The target is a DNA transformation protein from Gammaproteobacteria.

Target sequence: MLHSLNEVDFTERVLQLIPGADRVQLRRMFGGVGLFEHNAMFAIAVNDQLYLKADATTRTEFERRGLERFHYDTNDQSLTLDFYHAPAEVFRHNRDMALWVNRARAAAFRGKTNAANH

Starting minibinder: PLPIPERLAELKREVKASDLDQDTKNIILIQILRLMKAYETLKAAEKAKKKGLAKKVKPPKWTEEEILAGLQEVEAFFAEALAEAAQ

Every structure and outcome here comes from comparing computed interfaces, and none is measured.

## Round 1

True or false: K12L/I30V would cost the binder some of its hold. False; binding is predicted to be retained. In binder helix 1, Leu12 cannot make lysine's hydrogen bond to target Gln77. In helix 2, the shorter Val30 keeps target Tyr72, Leu79 and Leu81 but loses Phe30 and Phe70. Those lost contacts seem dispensable, but with no gain the starting design remains the incumbent.

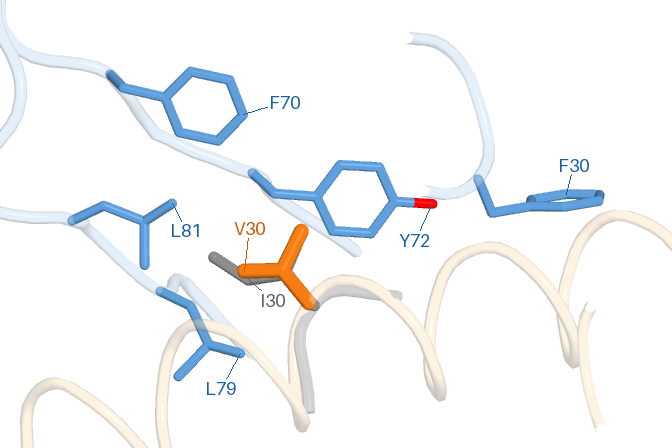
I30V near target Tyr72, Leu79 and Leu81, with the old side chain gray, the new one orange and target residues blue. Dashes in these pictures mark polar contacts in a single prediction; the text counts only contacts that most of the models share.

## Round 2

Does I27V/W62H strengthen the binder's grip? No, predicted binding stays roughly where it was. Val27 in helix 2 still reaches target Met41 and Leu81, so a smaller hydrophobic group appears sufficient. In the binder's loop, His62 trades tryptophan's contact with target Gly31 for Leu2 and Phe30. Neither swap is kept.

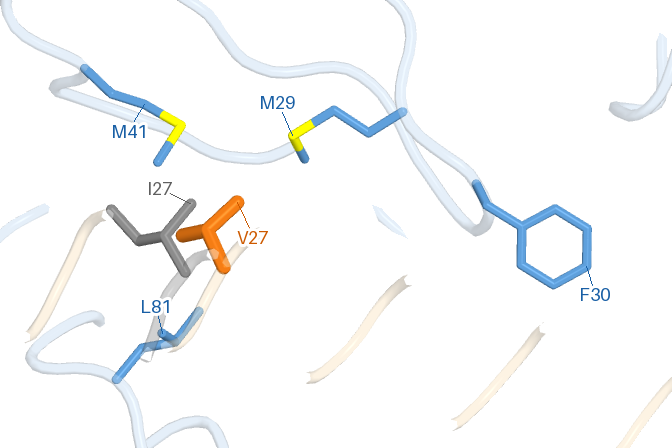
I27V with target Met41 and Leu81.

## Round 3

If we introduce D23N/L35G, both in helix 2, should the binder improve? Yes, improvement is expected. Binder Asp23 only brushed target Leu81, whereas Asn23 rests against target Asp82 and hydrogen-bonds to its backbone. A neutral amide plausibly suits that acidic neighbor better than another negative charge.

Binder Leu35 had no stable contact and Gly35 only grazes target Phe30, but binder Trp62 and Val74 now meet that ring, and Gln31 bonds to its backbone. Either swap could be responsible, and both enter the new incumbent.

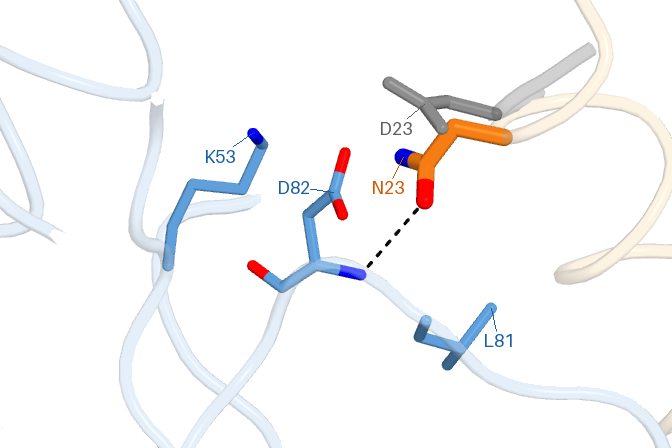
D23N with target Lys53, Leu81 and Asp82.

## Round 4

True or false: L33F/R34Y makes this a weaker binder. False; its predicted binding barely shifts. Both helix 2 positions stay against target Tyr72. Binder Phe33 exchanges target Gln77 for Thr74 and Leu79, while Tyr34 adds target Gly31 but gives up arginine's hydrogen bond to the Phe30 backbone. Binder Gln31 loses its bond there too. New packing may offset the lost bonds, and the incumbent stays.

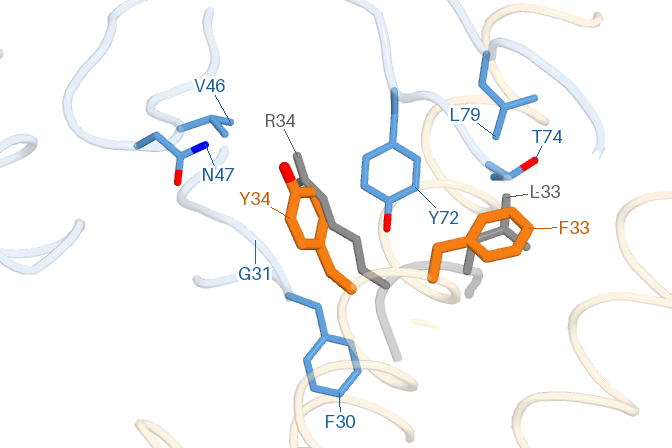
L33F/R34Y with target Phe30, Gly31, Tyr72, Thr74 and Leu79.

## Round 5

Does L33G/G35L raise, lower or preserve binding? It lowers it, by prediction. Binder Gly33 makes a backbone hydrogen bond to target Tyr72 but loses leucine's packing on Tyr72 and Gln77. The restored Leu35 touches target Phe30, while binder Val74 leaves that ring and Glu73 loses its salt bridge to target Arg27. A further glycine may loosen helix 2, or leucine may crowd its neighbors. The pair is dropped.

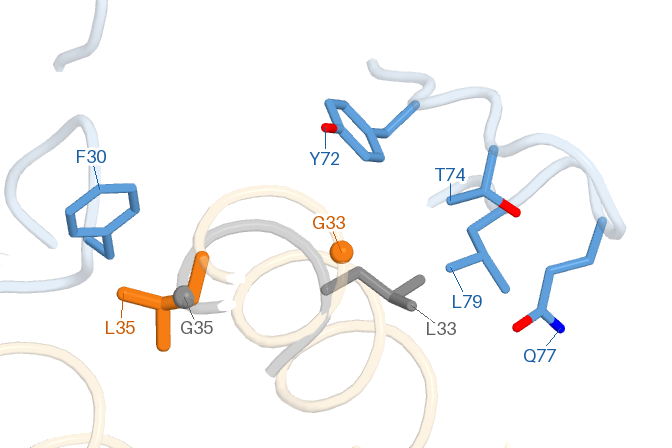
L33G/G35L with target Phe30, Tyr72 and Gln77.

## Round 6

True or false: Q31W/E73W would cost the binder some binding. True, and the predicted loss is large. In helix 2, Gln31 lay against target Met29 and Phe30 and bonded to the Phe30 backbone; Trp31 keeps only Met29. In helix 3, Trp73 forfeits the salt bridge to target Arg27 and finds no lasting partner. Losing both polar links probably explains the drop, and the incumbent stands.

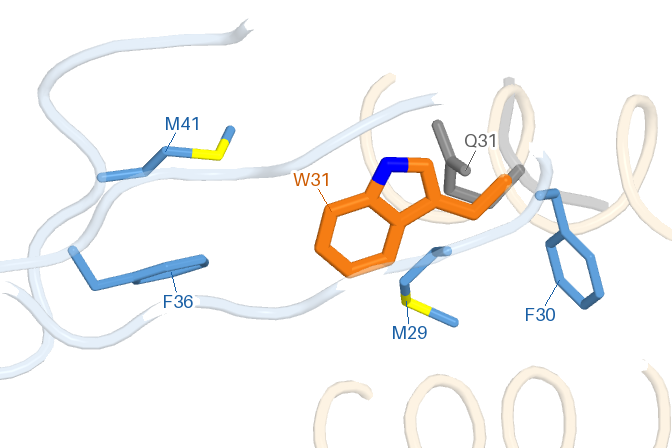
Q31W with target Met29 and Phe30.

## Round 7

Does N23Q/L33E tighten the binder's hold? No, computed binding is about the same. In helix 2, the longer amide of Gln23 preserves the bond to target Asp82's backbone and adds Leu81. Binder Glu33 still lies on target Tyr72, trading Gln77 for Thr74, which suggests this position tolerates charge. Neither swap carries forward.

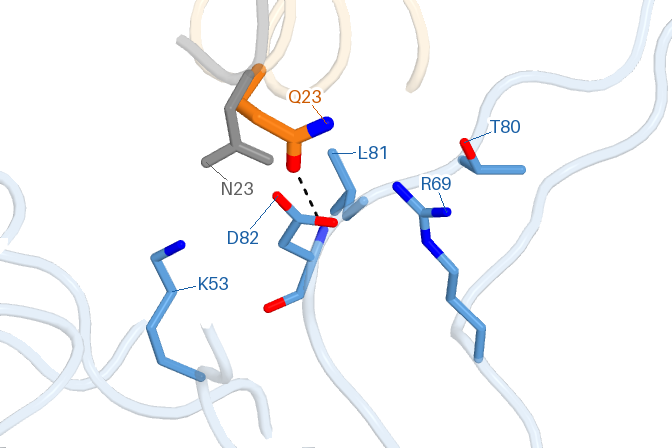
N23Q with target Leu81 and Asp82.

## Round 8

Should we expect Q31F/F77Q to improve the binder? No, expect a steep decline. Binder Phe31 contacts target Met29, Phe30 and Gly32, but its ring cannot replace glutamine's hydrogen bond. In helix 3, Gln77 abandons target Arg27 and Phe36 for Met29. The binder's Glu73 salt bridge and Asn23 hydrogen bond also vanish. The damage may come from either swap, and both are discarded.

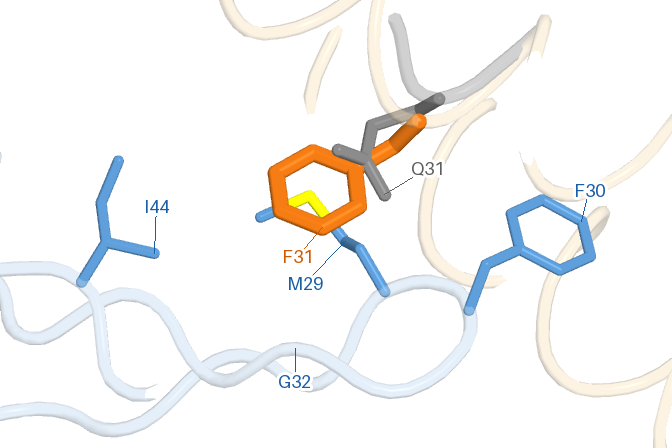
Q31F with target Met29, Phe30 and Gly32.

## Round 9

True or false: N26D/T41A weakens the binder. True, it is predicted to be weaker. Both swaps lie in helix 2, where position 41 has no stable target contact before or after. Binder Asn26 bonded to the backbone of target Thr80, while Asp26 only skims Leu79, Thr80 and Leu81, and the binder's Asn23 bond goes too. Aspartate lacks the amide's hydrogen-bond donor, making it the likelier cause. The incumbent remains.

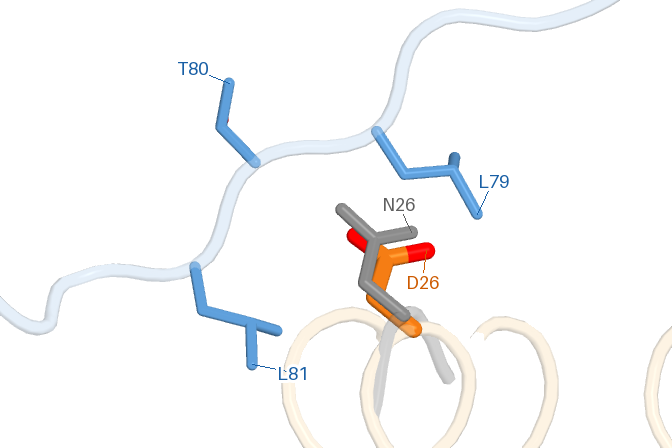
N26D with target Leu79, Thr80 and Leu81.

## Round 10

Will K16N/Q31K raise, lower or preserve binding? It lowers predicted binding sharply. In helix 1, Asn16 loses only a faint touch on target Gln77. Binder Lys31 keeps target Met29 but leaves Phe30, bonding to the Arg28 backbone instead. That departure, with a positive charge placed near target arginines, may explain the cost. Neither swap is retained.

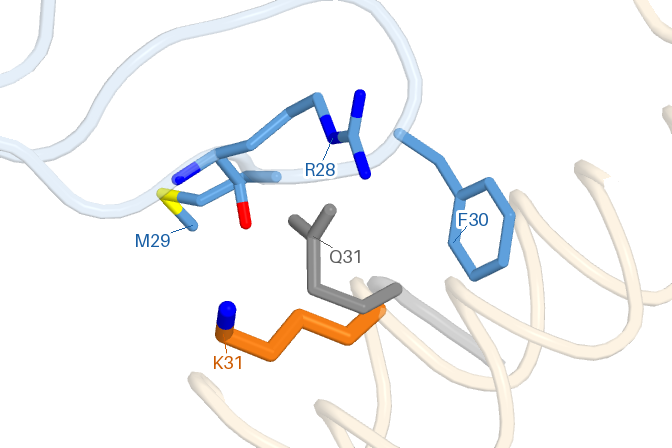
Q31K with target Arg28, Met29 and Phe30.

## Round 11

True or false: W62Y/G70V would sacrifice some binding. False; the model predicts a gain. In the binder's loop, Tyr62 keeps tryptophan's contact with target Phe30 and turns simple contact with Gly31 into a hydrogen bond to its backbone. In helix 3, Gly70 hardly reached target Phe30, but Val70 nestles against Arg28, Met29 and Phe30. Filling that space and adding a bond could both help, and this becomes the incumbent.

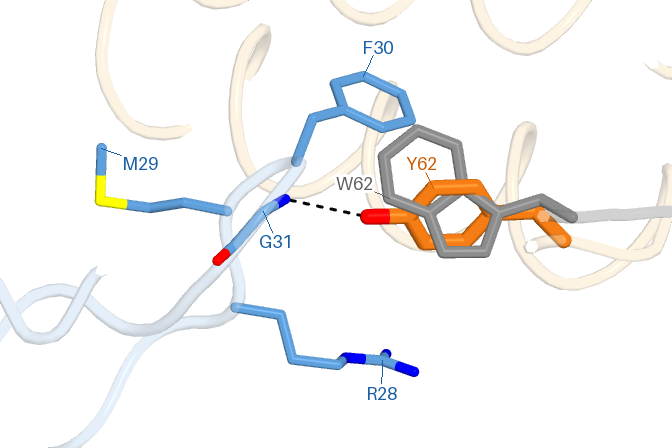
W62Y with target Phe30 and Gly31.

## Round 12

Does Y62S/A76Y strengthen the interaction? No, predicted binding gets weaker. Binder Ser62 has a hydroxyl but seems too short to use it, losing both target Phe30 and the Gly31 bond. In helix 3, Tyr76 only grazes target Arg27, as alanine did. The loss points toward the loop tyrosine, which stays in the unchanged incumbent.

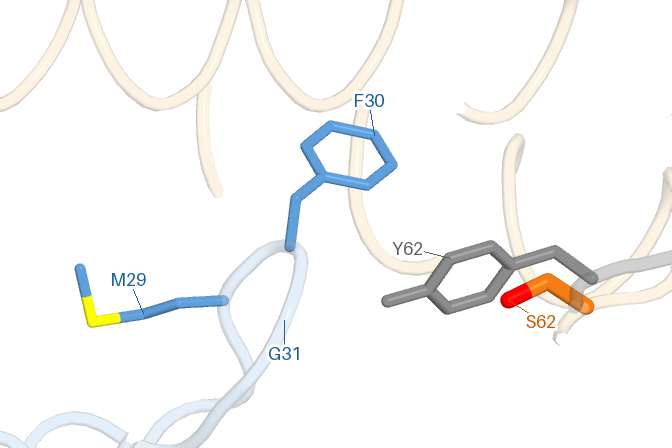
Y62S with target Met29, Phe30 and Gly31.

## Round 13

If we introduce Q31Y/E73W, should the binder improve? No, expect a decline. Binder Tyr31 leaves target Phe30 for Arg27 and Arg28, keeping Met29 and bonding to the Arg27 backbone. Binder Trp73 now lies against target Arg27 and Phe36, but without a salt bridge, and Val70 loses target Arg28 and Met29. The new contacts apparently cannot repay those displaced, so the pair is dropped.

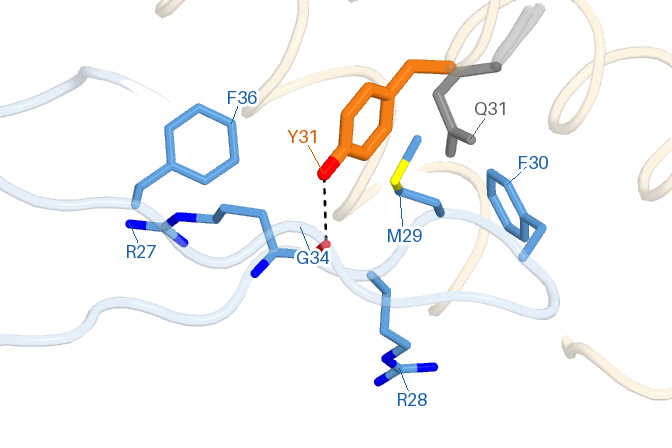
Q31Y with target Arg27, Arg28, Met29 and Phe30.

## Round 14

True or false: A69M/E80D leaves the binder weaker. False; modelled binding hardly moves. In helix 3, Met69 only brushes target Arg28, like the alanine before it, and Asp80 keeps glutamate's salt bridge to target Arg27. Charge seems to matter more than length there. The incumbent is unchanged.

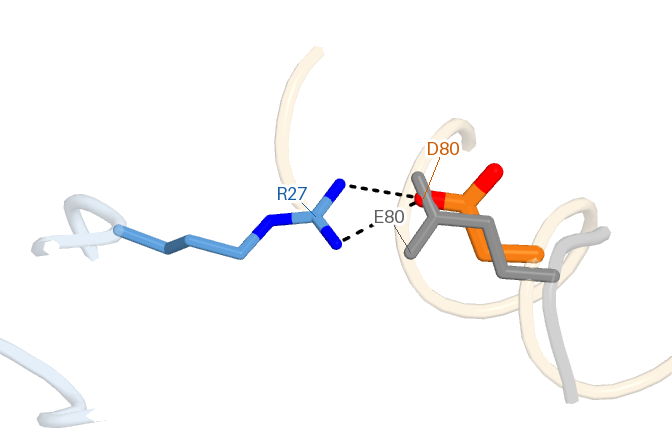
E80D with target Arg27.

## Round 15

Does Q31W/E84W raise, lower or preserve binding? The prediction is lower binding. Binder Trp31 spreads over target Arg27, Arg28, Met29 and Phe36 and bonds to the Arg28 backbone, but leaves Phe30. In helix 3, Trp84 touches target Lys112 and Ala116, replacing the Lys112 salt bridge with a bond to its backbone. Broader contact seems a poor substitute for the original polar pairings, and neither swap is kept.

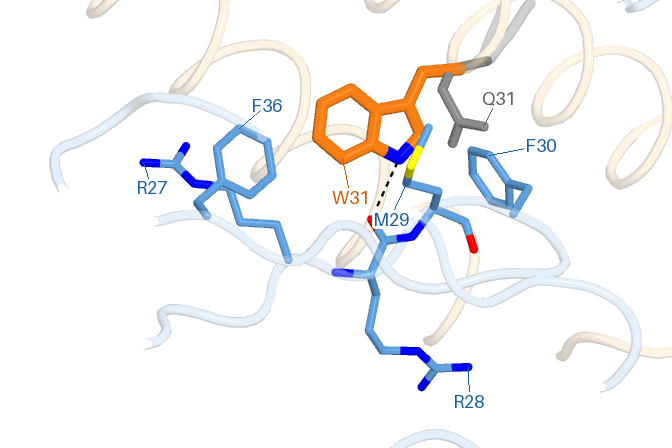
Q31W with target Arg27, Arg28, Met29, Phe30 and Phe36.

## Round 16

True or false: I30K/R34L would cost some binding. False; binding is predicted to hold, although the binder shifts position. In helix 2, Lys30 keeps target Tyr72 and Leu79, loses Phe70 and Leu81, and bonds to the backbones of Asp76 and Leu79. Binder Leu34 preserves arginine's packing on target Phe30 and Tyr72. New salt bridges, from binder Lys37 and Lys61 to target Asp76 and Asp73 respectively, may offset the lost bonds of binder Asn23 and Asn26. The incumbent stays.

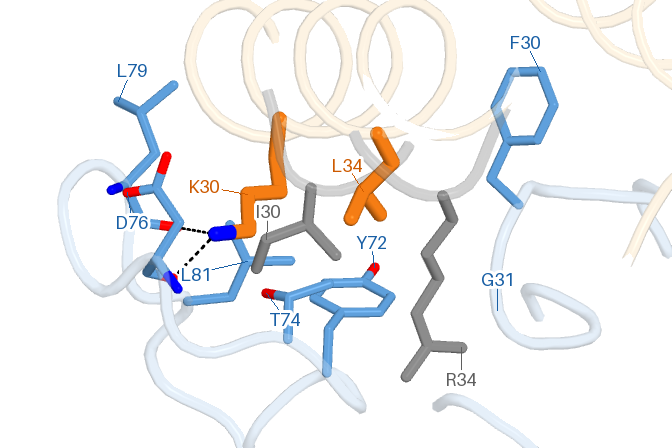
I30K/R34L with target Phe30, Tyr72, Asp76 and Leu79.

## Round 17

Does F77A/A85N strengthen the binder's hold? No, it is expected to weaken. In helix 3, Phe77 covered target Phe36 and Met41, whereas Ala77 merely grazes Arg27. Binder position 85 has no stable contact either way, so uncovering that hydrophobic patch is the likely cost. Both swaps are dropped.

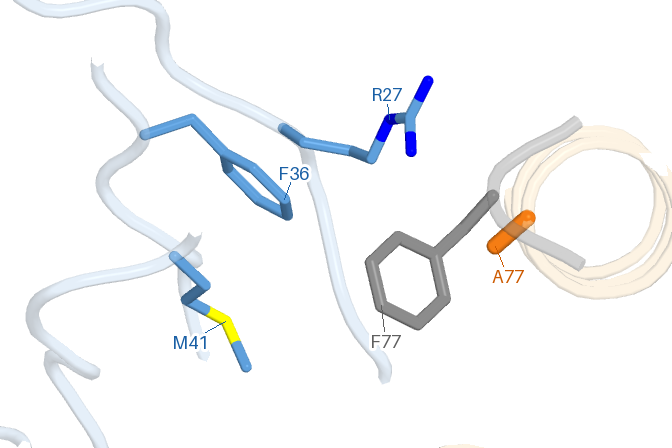
F77A with target Arg27, Phe36 and Met41.

## What this target wants

The best design comes from round 11 and carries D23N/L35G/W62Y/G70V. It is predicted to bind far better than the start, with a confidently modelled interface.

Final sequence: PLPIPERLAELKREVKASDLDQNTKNIILIQILRGMKAYETLKAAEKAKKKGLAKKVKPPKYTEEEILAVLQEVEAFFAEALAEAAQ

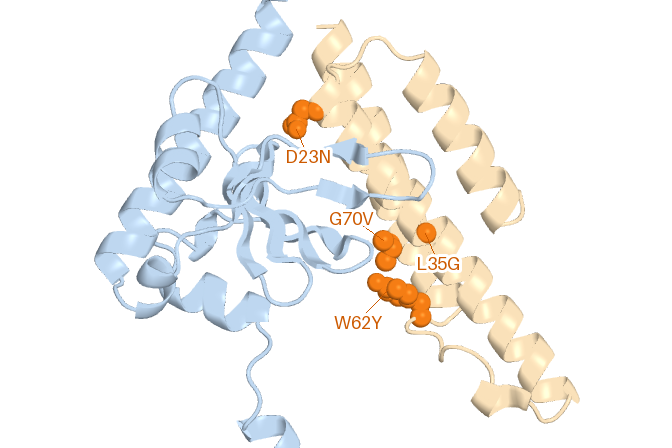
The final complex, with the target pale blue, the binder pale orange and side chains that differ from the start as orange spheres.

Because swaps come in pairs, individual roles remain inferences. The predictions favor surrounding target Phe30 with binder Gln31, Arg34, Tyr62, Ile67 and Val70, with Gly35 nearby. Gln31 looks especially worth keeping, since every pair that replaces it with an aromatic residue or lysine fares worse.

They also favor neutral amides at binder positions 23 and 26 for the backbones of target Asp82 and Thr80, and a hydrophobic ring at 77 over target Phe36 and Met41. Acidic side chains suit binder positions 73 and 80, facing target Arg27, and 84, facing Lys112. Binder positions 27, 30, 33 and 34 supply packing but tolerate some variety.

The predictions argue against aspartate at binder position 23 or 26, cutting back the side chains at 33, 62 or 77 to very small ones, and trading salt bridges for bulky rings.